The site on this Bacteroidota/Chlorobiota group transposase poses a mixed chemical problem. Its strands and loops place oily and aromatic side chains among charges of both signs, so a binder must cover the nonpolar patches without stranding the polar groups beside them. The binder here is a nanobody. All structures and binding outcomes below are computed predictions, and none comes from an assay.

Target sequence: MFPSELMEYFEISKFELLCSLETRKEYWLIEFEEKNELPHGYSSLDYESKGFIGSKLIQDFPLRGKAVYLSINKRRWRHKQTGAIIKRDFTFIADGSKFTKELSDFLKDRG

Starting nanobody: QVQLVESGGGLVQAGGSLRLSCAASRRLSSDSTVAWFRQAPGKEREFVAKIFWDVGLATYGDSVKGRFTISRDNAEYLVYLQMDSLKPEDTAVYYCAAVELLNGTSYSENYDYWGQGTQVTVSS

A model of the two together, with the target as the first chain:
Amino acid sequence: MFPSELMEYFEISKFELLCSLETRKEYWLIEFEEKNELPHGYSSLDYESKGFIGSKLIQDFPLRGKAVYLSINKRRWRHKQTGAIIKRDFTFIADGSKFTKELSDFLKDRG
Amino acid sequence: QVQLVESGGGLVQAGGSLRLSCAASRRLSSDSTVAWFRQAPGKEREFVAKIFWDVGLATYGDSVKGRFTISRDNAEYLVYLQMDSLKPEDTAVYYCAAVELLNGTSYSENYDYWGQGTQVTVSS
């Protein structure tokens, strides 16, 4: 688990016990949203928050015998005049082969 | 390219039910998210529900929790929105949207593919 970096940049926005229609089993869904703090070198005079992009769902260690799924939502900022989009890159988030490789390597060491 | 086609809209009395369907022109990747959004006249698009395709897990907007259910038919690559206990404020054009290779969020900007929409009208 990589909790320190996750909690440094993200806040829990949803923490719900849900029931799967397909399996009829209960599970925890925990959604994280990236804090509205612009990346270093960018100004709120020029950029504004414009929604989120989710990462692939991560299944974590069970909580009280129920599966736990993490949804990690990265924030996007848009330049107020040009429309250019910026975002942070996180090495611990599986969001394609580039992000998945570092996290995958971490998990492979355990097993 | 993916084309999404919604169906099942119509006129219904308050308290009634409707089921919307969304069909994709090809199979979406297993790591896709399919969502429903709605837009009433003069309002911005509002998130309704989404389903994470690979695990079949769903989330809902606060205004529809307990009344709407999103589900899928994995074999036919269809997504449904069952709408129960309908209210006049549910009147809107409902859009199916999808994104591949990453999870969708409750934000419309996240989605790459959009249907043309289907009208739902709830009369009092």

Numbering runs sequentially along each chain, not by an antibody scheme. Every change is to the binder, and each variant is built on and compared with the baseline, the best design up to that point.

## Variant 1: position 57

The change p.Leu57Ile alters a CDR2 leucine that rests against target Tyr27 and Tyr69. Its predicted effect on binding is neutral, and the baseline stays. Isoleucine keeps both tyrosines and adds target Leu57, while binder Asn110 gains a hydrogen bond to the backbone of target Phe52. The patch apparently accepts either aliphatic shape.

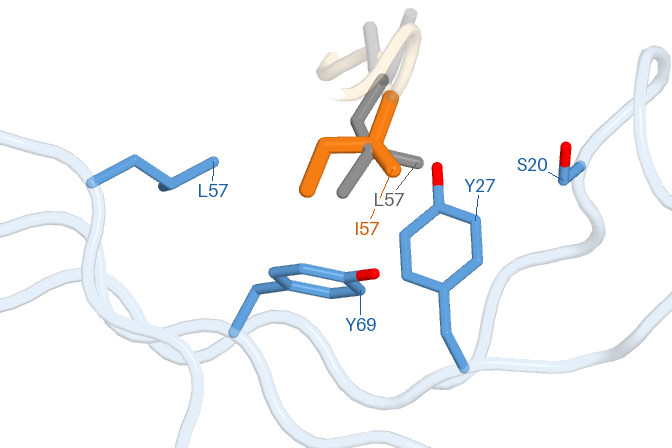
Close-up of p.Leu57Ile near target Tyr27, Leu57 and Tyr69, with the old side chain gray, the new one orange and target residues blue. Each close-up shows one of several predicted models, with close polar atoms joined by dashes; a bond that most other predictions lack is treated as absent in the text.

## Variant 2: positions 52 and 105

In p.Phe52Leu+p.Thr105Trp, the original CDR2 phenylalanine lies on target Leu57 and the CDR3 threonine on target Ile53. Predicted binding strength is far lower than the baseline's. No reliable binding mode emerges. Losing the ring may loosen the packing, or tryptophan may be too bulky.

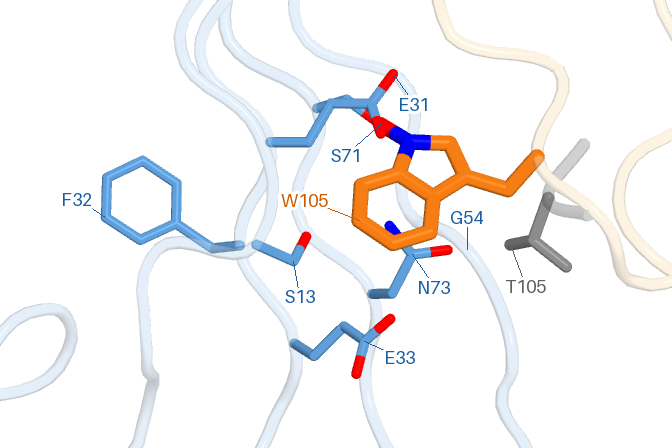
Close-up of p.Thr105Trp with target Glu31, Glu33, Gly54 and Asn73.

## Variant 3: positions 105 and 109

The pair p.Thr105Leu+p.Glu109Thr replaces the threonine on target Ile53 and a CDR3 glutamate that grazes target Lys50, Gly51 and Arg76. One would expect this variant to bind more weakly. Its placement is uncertain, but a larger residue at 105 or the loss of an acid near basic residues could be responsible.

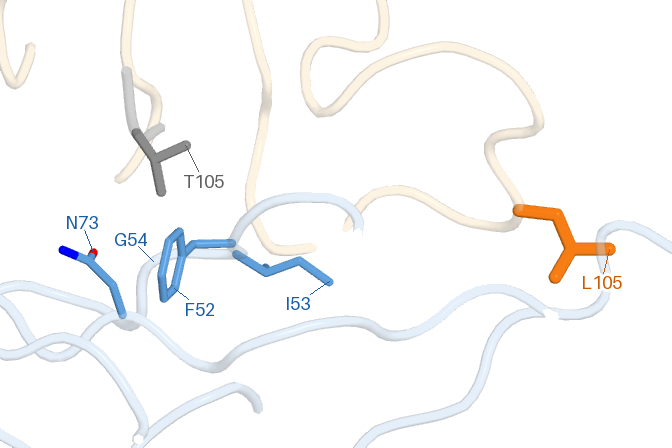
Close-up of p.Thr105Leu, overlaid on the baseline pose, with target Phe52, Ile53 and Asn73.

## Variant 4: positions 102 and 109

With p.Leu102Phe+p.Glu109Asp, the same glutamate changes along with a CDR3 leucine that also covers target Ile53. Modelled affinity is conserved, so the baseline stands. Phenylalanine still covers Ile53, and aspartate brushes target Lys50 and Gly51. Hydrogen bonds appear from the binder Tyr60 backbone to target Lys14 and from binder Tyr107 to target Glu33. Each replacement keeps its predecessor's character, which may explain the tolerance.

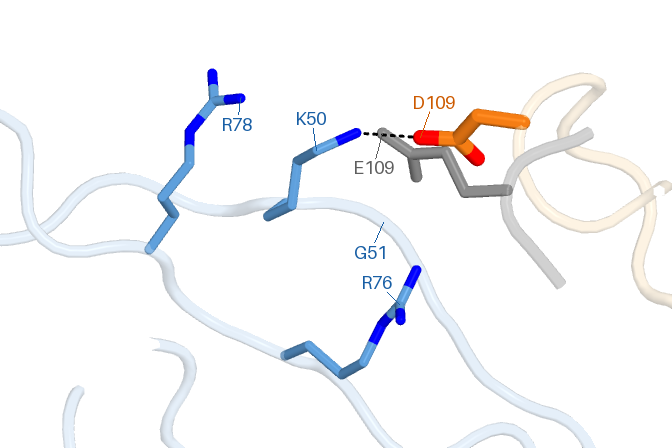
Close-up of p.Glu109Asp with target Lys50, Gly51, Arg76 and Arg78.

## Variant 5: positions 57 and 109

The changes p.Leu57Tyr+p.Glu109Gln affect the leucine against target Tyr27 and Tyr69 and the glutamate near target Lys50. Together they sharply lower predicted affinity, leaving no dependable pose. A third tyrosine may crowd the patch, though the lost charge could also contribute.

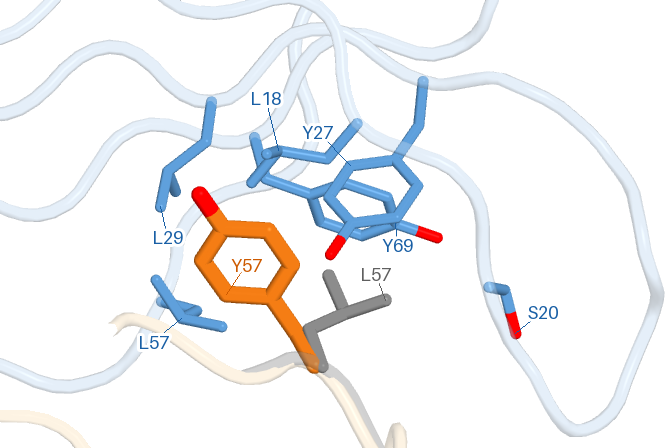
Close-up of p.Leu57Tyr, overlaid on the baseline pose, with target Tyr27, Leu29 and Tyr69.

## Variant 6: positions 57 and 107

In p.Leu57His+p.Tyr107Asp, that leucine is replaced together with the CDR3 tyrosine lying against target Phe52. Computed affinity declines steeply, and the binder finds no settled position. Both changes put more polar groups against aromatic surfaces, plausibly paying to shed water with little in return.

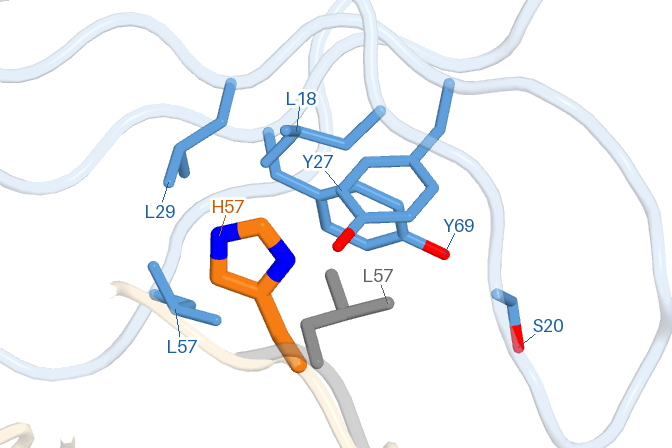
Close-up of p.Leu57His, overlaid on the baseline pose, with target Tyr27, Leu57 and Tyr69.

## Variant 7: positions 102 and 107

The pair p.Leu102Lys+p.Tyr107Phe alters the residues covering target Ile53 and Phe52, respectively. The predicted effect on binding is a reduction, with no trustworthy contacts to inspect. Lysine may sit poorly beside isoleucine, or the tyrosine hydroxyl, which reaches target Glu33 in variant 4, may be missed.

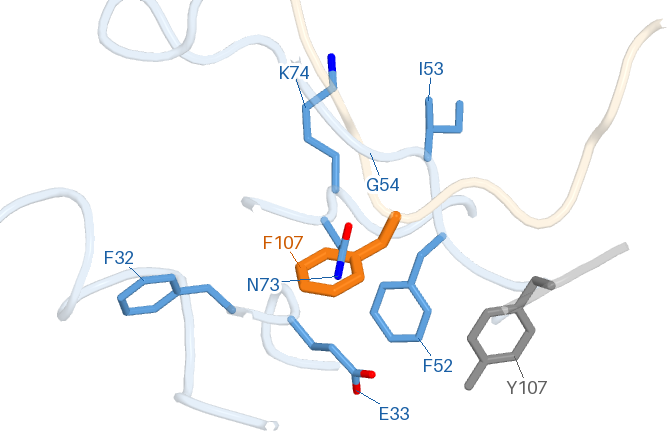
Close-up of p.Tyr107Phe, overlaid on the baseline pose, with target Glu33, Phe52 and Ile53.

## Variant 8: positions 50 and 103

In p.Lys50Glu+p.Asn103Gly, the original CDR2 lysine forms a salt bridge with target Glu31. The CDR3 asparagine lies along target Ser55 and Lys56 and hydrogen bonds to the Ser55 backbone. Modelled binding strength falls far below the baseline's, and the pose is unresolved. Charge reversal would turn attraction into repulsion, while glycine has no side chain to hold the loop; either could suffice.

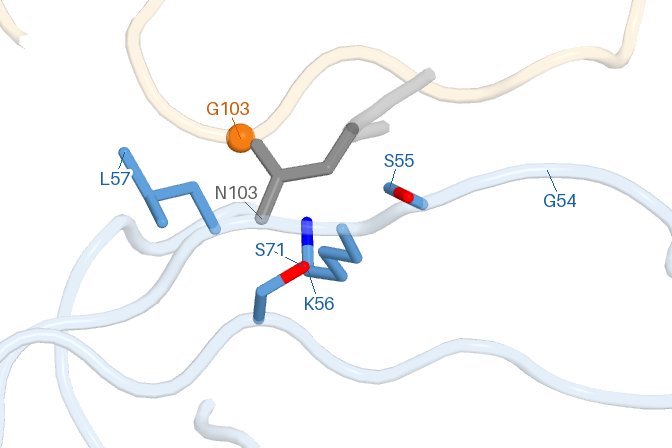
Close-up of p.Asn103Gly with target Ser55, Lys56, Leu57 and Ser71.

## Variant 9: positions 58 and 107

The changes p.Ala58Met+p.Tyr107Met replace a CDR2 alanine that skims target Leu18 and Tyr27, and the tyrosine on target Phe52. One would expect much weaker binding. No convincing complex forms. Methionine may be too long at 58 or a poor substitute for a flat ring at 107.

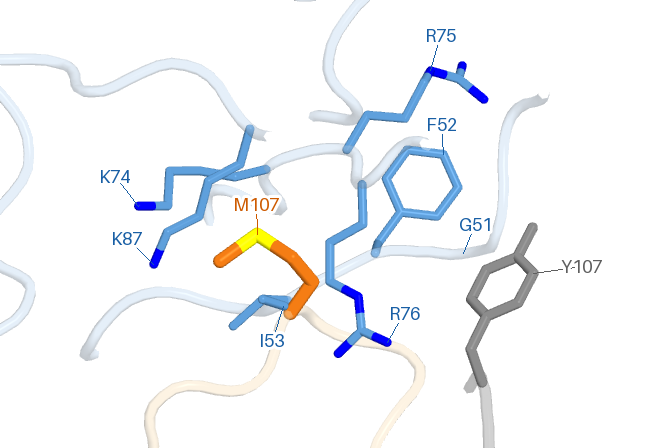
Close-up of p.Tyr107Met, overlaid on the baseline pose, with target Gly51, Phe52 and Ile53.

## Variant 10: position 106

The single change p.Ser106Asp concerns a CDR3 serine with no consistent target contact. Predicted affinity is improved, and this becomes the baseline. Aspartate forms a salt bridge with target Lys14, which seems to outweigh its closeness to the like-charged target Glu31.

Elsewhere, binder Asp54 pairs with target Lys98, binder Thr59 settles against Lys14, and binder Asn103 adds a hydrogen bond to the target Lys56 backbone. Binder Thr105 loses its packing on target Ile53.

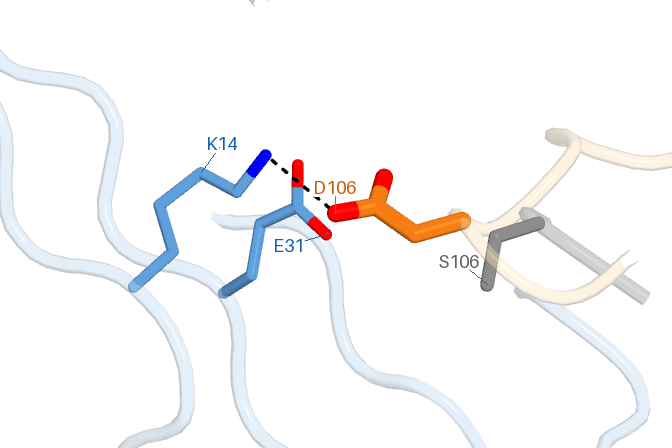
Close-up of p.Ser106Asp with target Lys14 and Glu31.

## Variant 11: positions 57 and 110

The pair p.Leu57Pro+p.Asn110Ile changes the leucine against target Tyr27 and Tyr69 and a CDR3 asparagine at the edge of target Phe52. It greatly lowers computed affinity and yields no reliable pose. Proline may distort CDR2, and isoleucine cannot make side-chain hydrogen bonds.

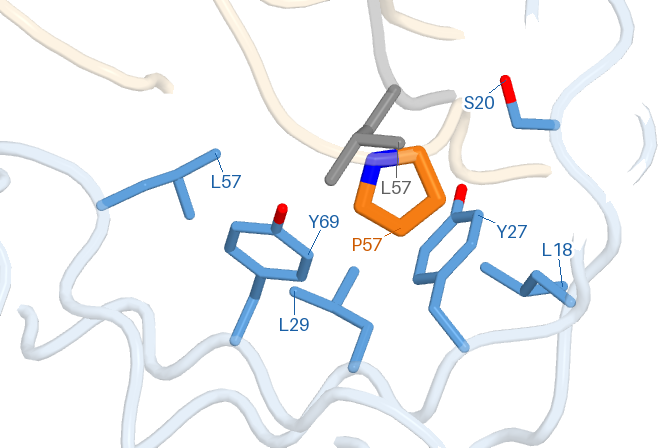
Close-up of p.Leu57Pro, overlaid on the baseline pose, with target Tyr27, Leu29 and Tyr69.

## Variant 12: positions 52 and 103

In p.Phe52Val+p.Asn103Asp, the outgoing phenylalanine covers target Leu29 and Leu57, and the asparagine bonds to the backbone of target Ser55 and Lys56. Predicted affinity declines sharply, with the placement again uncertain. Valine may leave a gap over the leucines, and aspartate lacks the amide that can donate to backbone carbonyls.

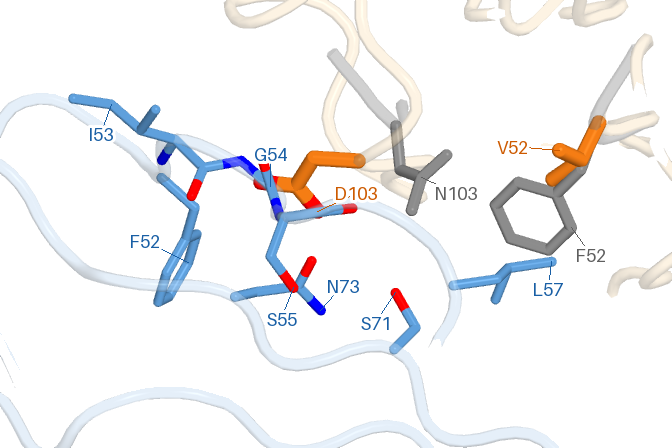
Close-up of p.Phe52Val+p.Asn103Asp, overlaid on the baseline pose, with target Ser55, Leu57 and Ser71.

## Variant 13: position 103

The change p.Asn103Arg alters only that asparagine along target Ser55 and Lys56. Its predicted effect is a reduction in binding. Without a dependable pose the cause is unclear, but a long, positive side chain may suit neither the space nor the neighboring lysine.

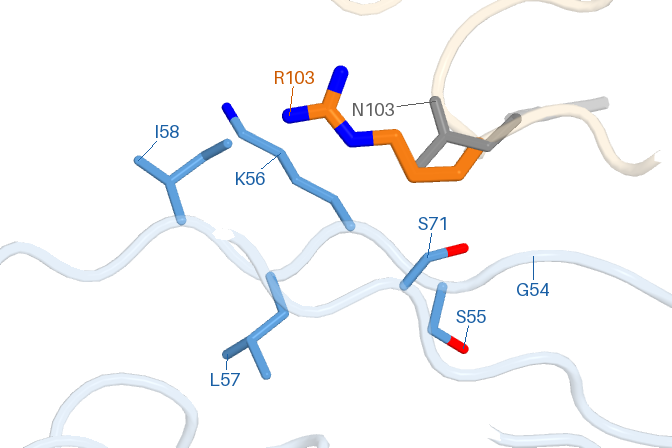
Close-up of p.Asn103Arg with target Ser55, Lys56, Leu57 and Ser71.

## Variant 14: positions 102 and 103

The changes p.Leu102Gln+p.Asn103Thr replace the leucine on target Ile53 and the asparagine bonded to the target Ser55 and Lys56 backbone. Modelled binding strength is higher than the baseline's, and both are carried forward.

Glutamine lies against target Gly54 and hydrogen bonds to its backbone. Threonine bonds to the target Ser55 backbone, including through its own main chain, and to target Ser71 and Asn73, while packing against Ser55, Lys56, Leu57 and Ser71. Binder Val55 gains target Leu57, and the binder Asp54 salt bridge disappears. The richer hydrogen bonding is a likely reason for the gain, though neither change can claim it alone.

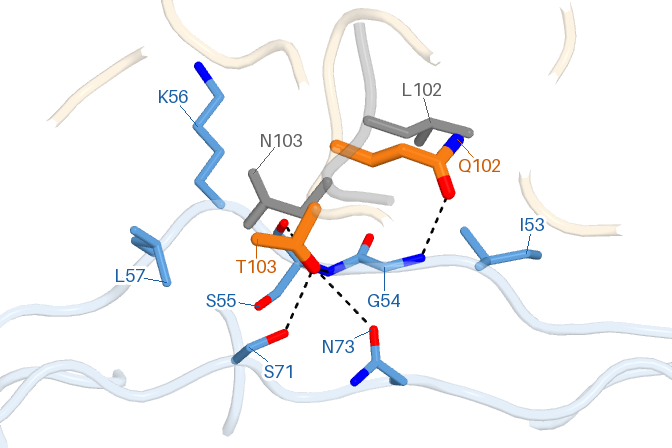
Close-up of p.Leu102Gln+p.Asn103Thr with target Gly54, Ser55, Ser71 and Asn73.

## Variant 15: positions 102 and 103 again

The pair p.Gln102Tyr+p.Thr103Pro replaces the residues now bonded to target Gly54, Ser55, Ser71 and Asn73. One would expect it to bind more weakly than the baseline. Tyrosine still touches Gly54, and proline lies along target Gly54 to Lys56 and against Ser71, but neither makes a hydrogen bond. Binder Val55 also loses target Leu57. Proline has no hydroxyl or backbone NH, and packing alone seems not to compensate.

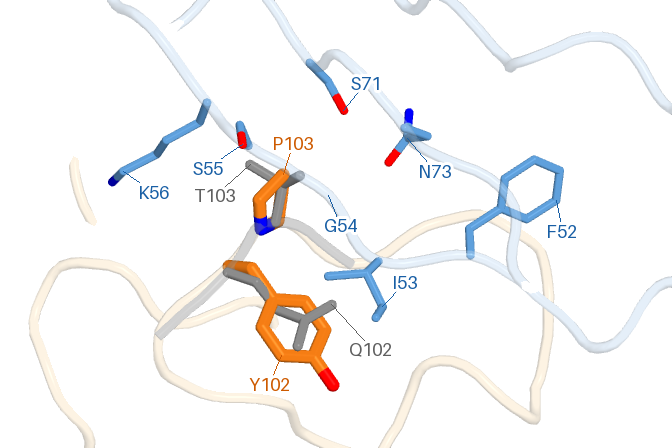
Close-up of p.Gln102Tyr+p.Thr103Pro with target Gly54, Ser55, Lys56 and Ser71.

## Variant 16: positions 55 and 110

In p.Val55Arg+p.Asn110Asp, the original CDR2 valine touches target Leu57 and Tyr69, and the asparagine now hydrogen bonds to the target Phe52 backbone. Predicted affinity is improved, and both changes are kept.

Arginine packs against Tyr69 alone, while aspartate retains the backbone bond and adds packing on target Gly51 and Phe52. Binder Leu57 picks up target Leu57, the binder Ala58 backbone bonds to target Tyr27, and binder Thr59 bonds to target Lys14. Binder Thr103 slips off target Lys56. Closer seating of both loops may explain the gain, but the two changes cannot be separated.

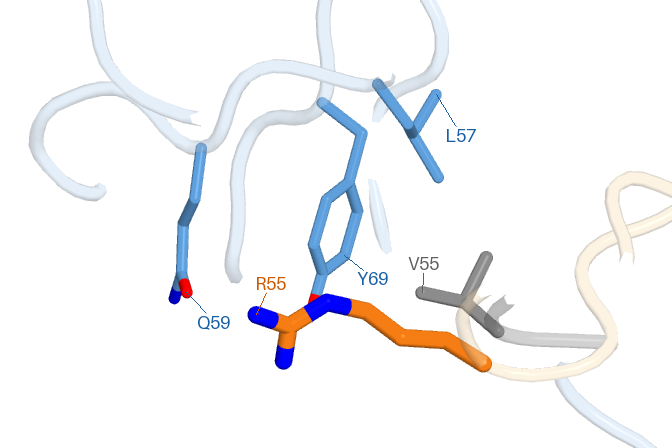
Close-up of p.Val55Arg with target Leu57, Gln59 and Tyr69.

## What this target wants

The best design is variant 16, carrying p.Val55Arg+p.Leu102Gln+p.Asn103Thr+p.Ser106Asp+p.Asn110Asp. It is predicted to bind far better than the starting nanobody, with a confidently modelled interface.

Final nanobody: QVQLVESGGGLVQAGGSLRLSCAASRRLSSDSTVAWFRQAPGKEREFVAKIFWDRGLATYGDSVKGRFTISRDNAEYLVYLQMDSLKPEDTAVYYCAAVELQTGTDYSEDYDYWGQGTQVTVSS

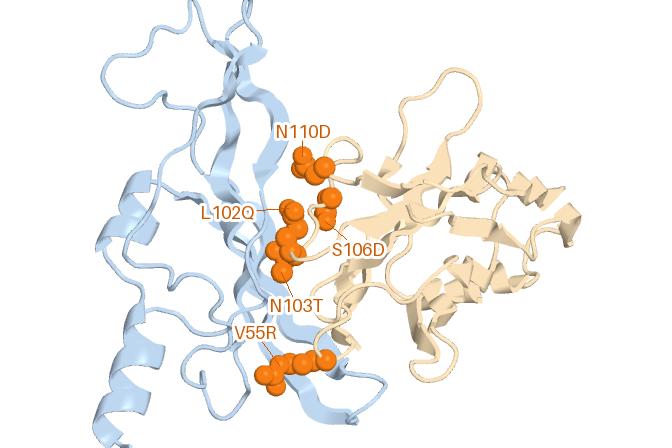
The whole final complex, with the target pale blue, the binder pale orange and side chains that differ from the start as orange spheres.

In CDR2, the predictions favor nonpolar cover for target Tyr27, Leu29, Leu57 and Tyr69: phenylalanine at binder 52 and leucine or isoleucine at 57. Arginine at 55 is favored in combination with aspartate at 110.

In CDR3, they favor neutral hydrogen bonders, glutamine at 102 with threonine at 103, along target Gly54, Ser55 and Ser71. They also favor keeping tyrosine at 107 against target Phe52 and Glu33.

Among charges, aspartate at 106 facing target Lys14 is the only gain traced to a single change. The final model also pairs binder Lys50 with target Glu31. Its salt bridges from binder Asp31, Lys65 and Arg72 to target Lys56, Glu16 and Glu22, respectively, are untested by any change.

The predictions argue most directly against arginine at 103. Other cautions rest on paired changes and are less certain: shrinking 52, putting a ring or proline at 57, enlarging 58 or 105, replacing the tyrosine at 107, reversing the charge at 50, and giving up the hydrogen bonds at 103.